The target is a protein involved in cell division from Legionella oakridgensis.

Target sequence: MSKGDFQFAASFLIDKLMRELETKFLNQYTPCKFSGDELTYALGIVHVELIIIHPFREGNGRVSRLLANLMAMQAGFPQLNFEPIDKTENTDGFNQYIEAIHAGFDGHYQPIKQIFAKILNAS

Starting minibinder sequence: ELYFRARARPNDLDVLRPILRRLLSGSSGPTFVVELRDRSSGTPYRVDFAFTDDGASIRVSATSDSPDAVELFDLLRRFFEELSDDD

Folding the sequences together gives this model.
């Protein structure tokens, strides 16, 4: 099996998944005008779904965090403080974040919503 | 007015473009705009994203120079600089 054949199939799948993200989630949650629980839900879902797709070679976490920052600021909130999930500053918080991402893989968004509640509270 | 210009790999810009388009209120033109609110004043301000004709770089500008806007602008500048390949 050649590397080129595998890479082509992955690229096609990513394009499809990005279009689905747009129609299923970005259309619903952007422009971001939410507050309270609705805001944490919007931030969490978009964040985890983009990470699941993994559309970049590298930098997927940074893009996902930038998107979350822009959405929060659209909603009238300050720039997000991600220290609650920084592995160096908060190992327990980072582990909870990783578990929340895994739950999102199964469509369970309550954990990532709670992560973003902590992030918003810290901001 | 704050502004910078950054290069990024074309494939990264292709992935970013639809995301930025959905965040903006407009659906056409080369400029994508995000309206934000200054925390200190409550005054809205804009951050404009404009892709160059060759699609290989992006110009970012903001209509505010408040401390909040400066901090965001530094975040954006670092983000786009990290997307550009070091080599």

All structures and binding outcomes described here are computed predictions, not measurements.

## Trial 1

The binder's first helix receives two edits: aspartate 12 to valine and proline 18 to arginine. Asp12 rests on target Phe56, and Pro18 grazes target Glu22. Against the starting sequence, the variant is predicted to bind tighter.

Val12 keeps the Phe56 contact, probably a better match for an aromatic ring. Arg18 forms salt bridges with target Asp15 and Glu22 and lies against Met18, despite the like charge of nearby target Arg19. Either edit could explain the gain, and both are carried forward as the parent sequence.

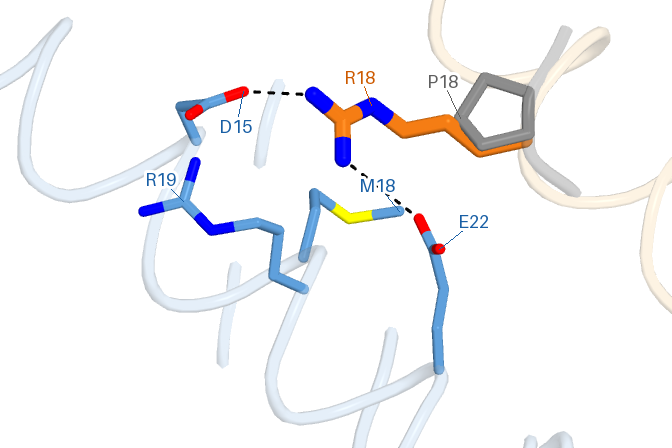
Proline 18 to arginine near target Asp15, Met18, Arg19 and Glu22, with the old side chain gray, the new one orange and target residues blue. These views use one predicted model apiece and draw its polar contacts as dashes; the text counts only contacts that most of the models share.

## Trial 2

The edit is glutamate 82 to valine, in the binder's second helix. Glu82 lies against target Arg62 and forms a salt bridge with it. If we introduce this edit, we see much looser predicted binding.

No reliable pose emerges. Valine cannot form the salt bridge, but whether that explains so large a loss is unclear.

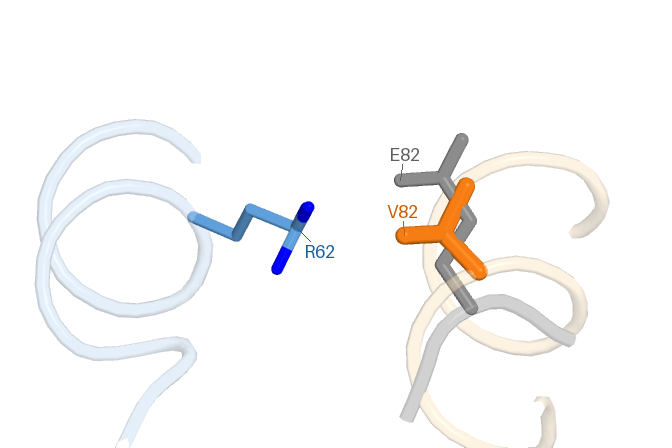
Glutamate 82 to valine beside target Arg62.

## Trial 3

Binder arginine 39 and tyrosine 45 both change to glutamate. Arg39, in a loop, contacts target Pro78, while Tyr45, on a strand, brushes target Met73. The pair is expected to weaken the complex greatly.

The binder has no dependable placement. Negative charge may suit these nonpolar neighbors poorly, though the two effects cannot be separated.

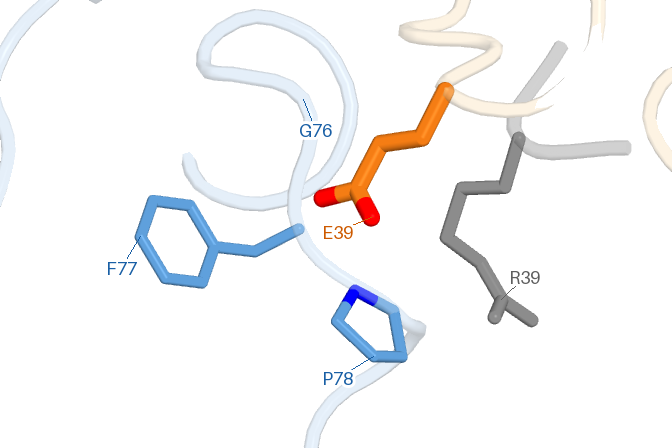
Arginine 39 to glutamate near target Gly76, Phe77 and Pro78, with the variant laid onto the parent's pose.

## Trial 4

The binder edits are tyrosine 45 to valine and glutamate 82 to tyrosine, replacing the residues beside target Met73 and Arg62, respectively. The variant behaves as a compromised binder in the prediction.

Val45 makes no consistent target contact, and Tyr82 meets Arg62 without a salt bridge. Binder Asn11 also leaves target Phe56. Either edit may be responsible.

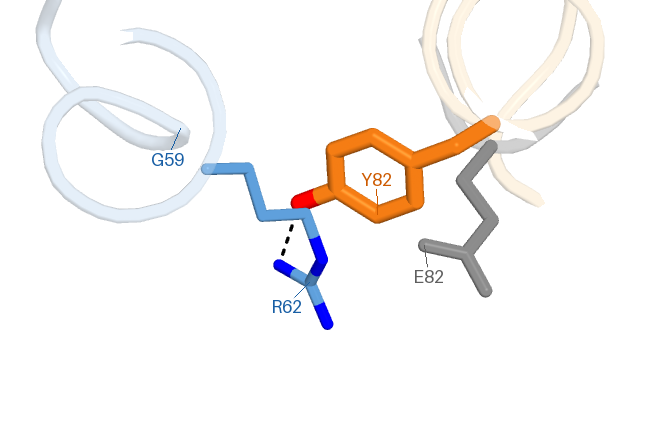
Glutamate 82 to tyrosine near target Gly59 and Arg62.

## Trial 5

The edit is leucine 83 to glutamine, where the binder's second helix touches target Arg62. The variant should bind about as well as the parent sequence, which is retained.

Gln83 has no stable target contact, but the backbone of binder Phe79 gains a hydrogen bond to Arg62. The leucine contact therefore seems dispensable.

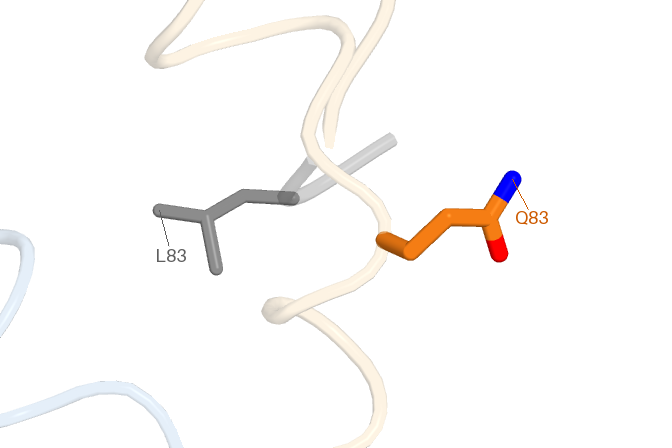
Leucine 83 to glutamine, with the old binder laid onto the new pose and no target residue close enough to draw.

## Trial 6

The binder edits are glutamate 35 to alanine and leucine 72 to histidine. Glu35, on a strand, skims target Gln74, and Leu72, in the second helix, sits on target Met73. Assessed computationally, the variant binds less strongly than the parent sequence.

Both new residues keep those partners, but binder Leu76 loses target Leu66 and binder Phe79 loses target Val63. The more polar histidine may unsettle the helix's hydrophobic face, although its effect is not isolated.

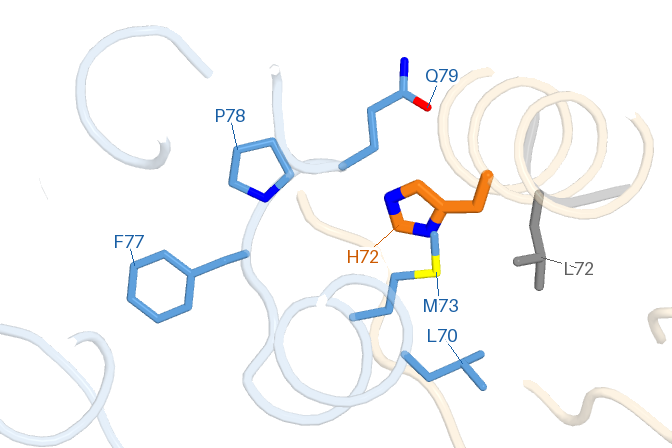
Leucine 72 to histidine near target Leu70, Met73 and Gln79.

## Trial 7

The binder edits are isoleucine 19 to leucine and leucine 72 to phenylalanine. The original residues contact target Leu67 and Met73, respectively. Variant and parent sequence are predicted to bind about the same, so neither edit is kept.

Both contacts survive, while Leu19 adds target Met18 and Phe72 adds target Leu70. These hydrophobic swaps appear tolerated together, but the extra contacts bring no evident benefit.

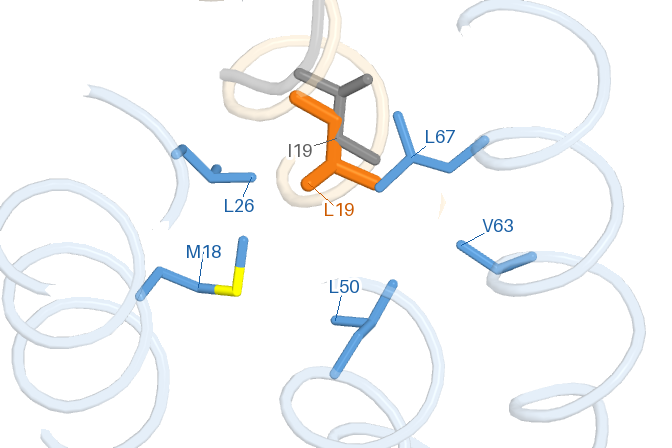
Isoleucine 19 to leucine among target Met18, Leu26, Leu50, Val63 and Leu67.

## Trial 8

The binder edits are leucine 23 to phenylalanine and glutamate 82 to isoleucine. Leu23, in the first helix, contacts target Thr30 and Leu70, and its backbone hydrogen-bonds to target Gln74. Glu82 pairs with target Arg62. With both edits, we see far looser modelled binding.

The prediction settles on no trustworthy pose, so contacts cannot explain the loss. The result does resemble trial 2, which also puts a β-branched residue at position 82 of this parent.

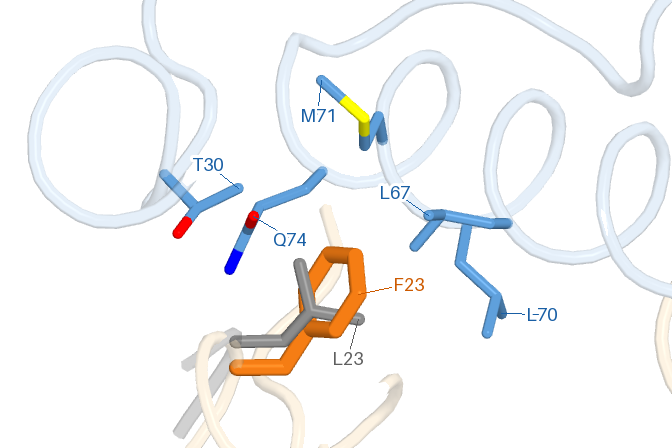
Leucine 23 to phenylalanine near target Thr30, Leu67, Leu70, Met71 and Gln74.

## Trial 9

The edit is leucine 20 to isoleucine, at a first-helix position in light contact with target Leu70. It is expected to weaken the complex.

Ile20 has no lasting target contact, and binder Arg9 loses its hydrogen bond to the backbone of target Glu58. That bond also disappears in the neutral trials 5 and 7, so isoleucine's poorer fit in a helix may be the better explanation.

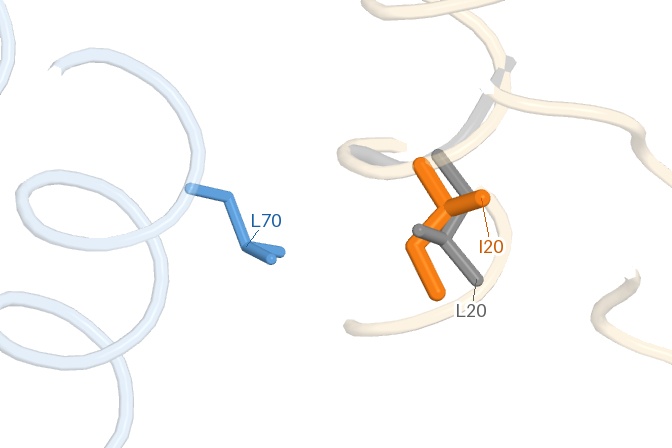
Leucine 20 to isoleucine beside target Leu70.

## Trial 10

The binder edits are asparagine 11 to isoleucine and valine 12 to asparagine. Both original residues rest on target Phe56. The variant is modelled as a poorer binder than the parent sequence.

Asn12 still touches the ring, but Ile11 does not. Moving the hydrophobic side chain one position along plausibly leaves Phe56 less well covered.

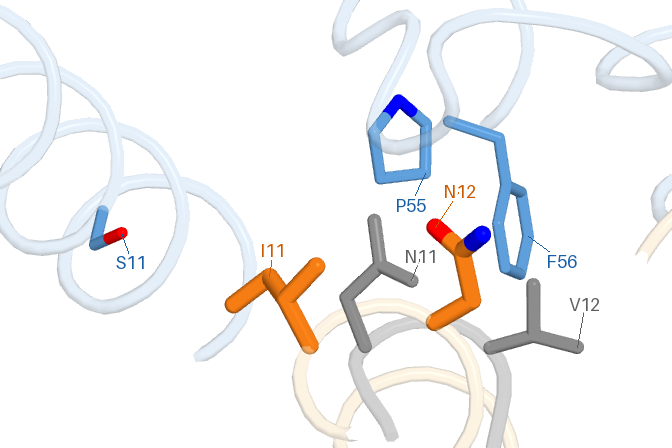
Asparagine 11 to isoleucine and valine 12 to asparagine near target Ser11, Pro55 and Phe56.

## Trial 11

The binder edits are arginine 18 to lysine and leucine 23 to phenylalanine. Arg18 bridges target Asp15 and Glu22, and Leu23 meets target Thr30, Leu70 and Gln74. The variant should bind roughly as well as the parent sequence, which stays in place.

Lys18 loses the salt bridges and only grazes target Phe56, while Phe23 lies against target Thr30 and Leu67. Either the bridges are dispensable or Phe23 compensates. Its tolerance here also points toward position 82 as the problem in trial 8.

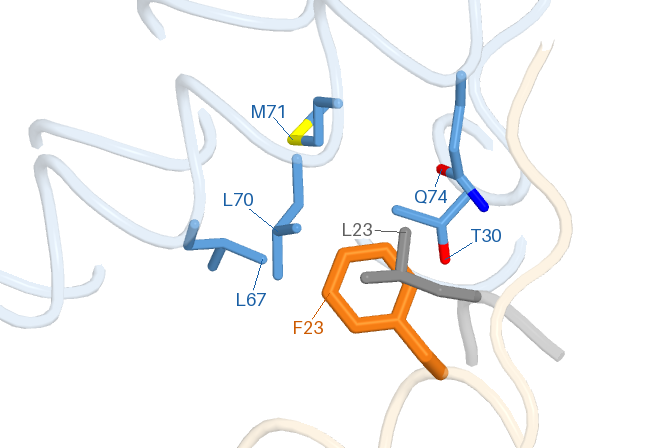
Leucine 23 to phenylalanine among target Thr30, Leu67, Leu70, Met71 and Gln74.

## Trial 12

The edit is arginine 21 to asparagine, at a first-helix position with no persistent target contact. By prediction, the variant binds less strongly than the parent sequence.

Asn21 makes no firm contact either, so the interface offers no explanation. Asparagine's low helix propensity is one possibility.

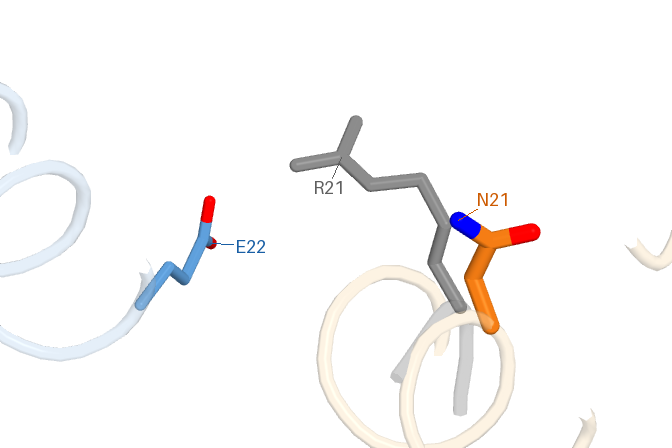
Arginine 21 to asparagine near target Glu22.

## Trial 13

The edit is isoleucine 19 to arginine, replacing a binder residue that sits against target Leu67. Compared with the parent sequence, the variant is predicted to bind more weakly.

Arg19 turns to target Asp15, forming a salt bridge, and touches target Met18. The pose shifts, and binder Asn11 and Val12 leave target Phe56. The new bridge apparently cannot make up for the lost hydrophobic contacts.

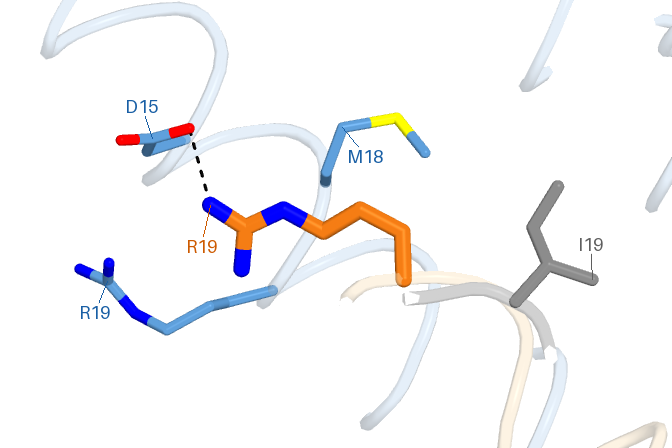
Isoleucine 19 to arginine near target Asp15, Met18 and Arg19, with the old binder laid onto the new pose.

## Trial 14

The edit is arginine 22 to histidine, in the binder's first helix. Arg22 forms a salt bridge with target Glu22, contacts target Leu26 and makes a backbone hydrogen bond to target Thr30. If we introduce the edit, we see much tighter predicted binding.

His22 keeps the Leu26 and Thr30 interactions and hydrogen-bonds to target Glu22 and Asn27. Binder Val15 regains target Pro55, and binder Glu35 gains a backbone hydrogen bond to target Gln74. The compact ring probably seats the helix better than a long, flexible arginine. The variant becomes the parent sequence.

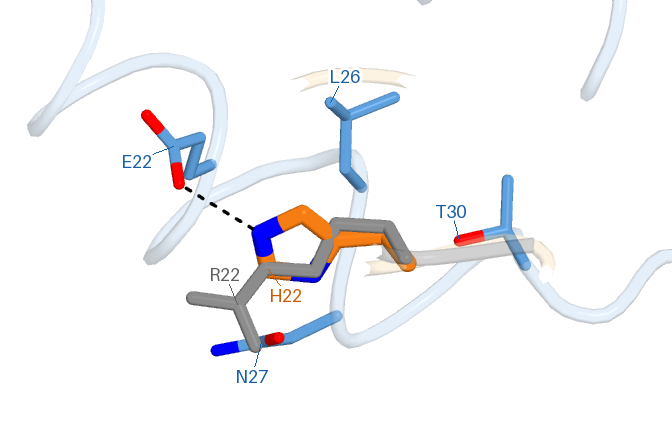
Arginine 22 to histidine among target Glu22, Leu26, Asn27 and Thr30.

## Trial 15

Glutamate 82 to valine is applied to the His22 parent, in which Glu82 still forms a salt bridge with target Arg62. The edit is expected to leave the complex about as strong, and it is not kept.

Val82 rests on Arg62, so the salt bridge appears unnecessary here. The contrast with trial 2 suggests that His22 secures the binder enough to tolerate the change.

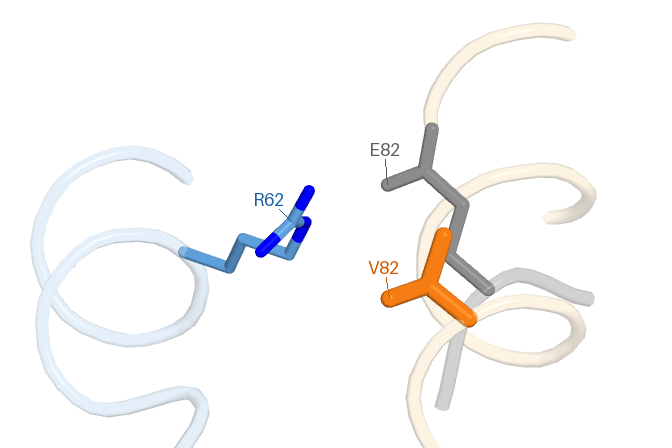
Glutamate 82 to valine next to target Arg62.

## Trial 16

The binder's second helix receives leucine 75 to tyrosine and glutamate 82 to alanine. Leu75 contacts target Leu66, Asn69 and Gln79, and Glu82 pairs with target Arg62. The variant behaves as an improved binder in the prediction.

Tyr75 keeps Leu66 and Gln79, Ala82 touches Arg62, and binder Leu23 gains packing against target Leu67 and Gln74. Tyrosine may suit this partly polar surface, and alanine favors helices, but neither edit is tested alone. Both enter the parent sequence.

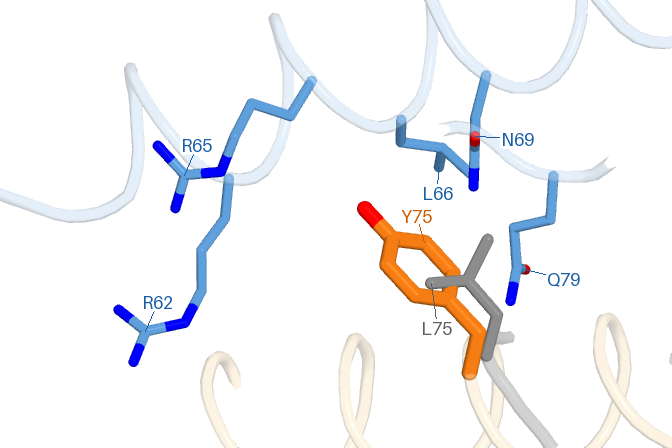
Leucine 75 to tyrosine near target Arg65, Leu66, Asn69 and Gln79.

## Trial 17

The binder edits are valine 12 to threonine and isoleucine 19 to phenylalanine. Val12 contacts target Phe56, and Ile19 contacts target Leu67. The variant should bind far less tightly than the parent sequence.

Thr12 stays on Phe56, and Phe19 extends to target Leu26 and Met71. However, binder Asn11 loses Phe56 and binder Leu23 loses Leu67. The bulky ring may crowd its neighbors, while threonine adds polarity beside Phe56.

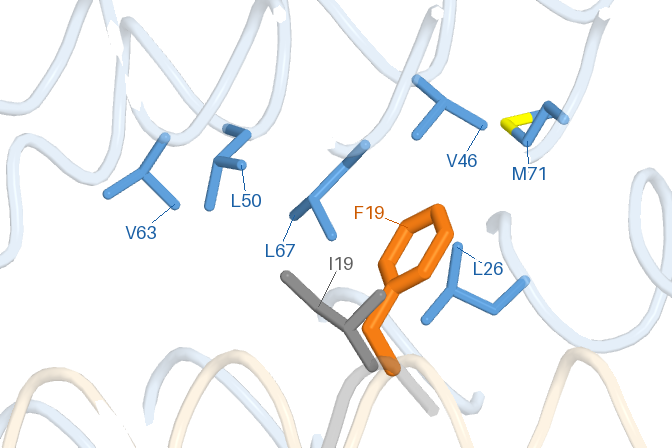
Isoleucine 19 to phenylalanine among target Leu26, Val46, Leu67 and Met71.

## Trial 18

The binder edits are isoleucine 19 to phenylalanine and valine 34 to serine. Ile19 meets target Leu67, and Val34, on a strand, rests on target Gln74. The variant's computed binding is weaker than that of the parent sequence.

Phe19 contacts target Leu26, Val46, Leu67 and Met71, and binder Leu23 again loses Leu67. Ser34 and binder Leu36 leave Gln74, and binder Arg37 loses its backbone hydrogen bond to target Met73. Crowding by Phe19 and loosening of the strand may both contribute.

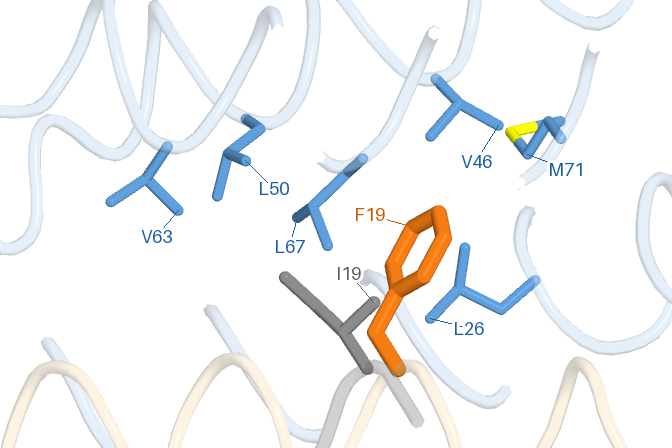
Isoleucine 19 to phenylalanine near target Leu26, Val46, Leu50, Val63, Leu67 and Met71.

## Final design and the target's preferences

The best design, from trial 16, carries Val12, Arg18, His22, Tyr75 and Ala82. It has a confidently modelled interface and is predicted to bind far better than the start.

Final sequence: ELYFRARARPNVLDVLRRILRHLLSGSSGPTFVVELRDRSSGTPYRVDFAFTDDGASIRVSATSDSPDAVELFDYLRRFFEALSDDD

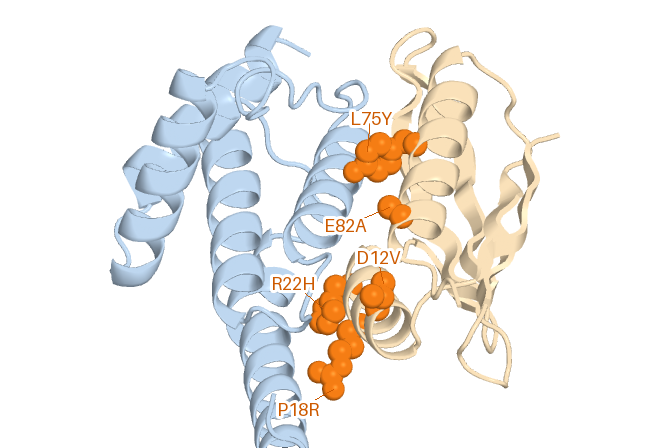
The final complex, with the target pale blue, the binder pale orange and side chains that differ from the start as orange spheres.

On the binder's first helix, the predictions favor valines at 12 and 15 over target Phe56, a medium-sized aliphatic residue at 19 against target Leu67, and a hydrophobic residue at 23 near target Thr30 and Leu67. Histidine at 22, hydrogen-bonded to target Glu22 and Asn27, gives the clearest single gain. Arg18 complements target Asp15 and Glu22, though its salt bridges may not be essential.

On the second helix, the favored design places Leu72, Tyr75 and Phe79 along target Met73, Leu66 and Val63. With His22 present, position 82 needs no charge opposite target Arg62. Binder residues 34 to 37 add packing and backbone hydrogen bonds at target Met73 and Gln74.

The predictions disfavor arginine at binder position 19, isoleucine at 20 and asparagine at 21. On the evidence of paired edits only, they also caution against phenylalanine at 19, polar residues at 12, 34 and 72, and glutamate at 39 and 45.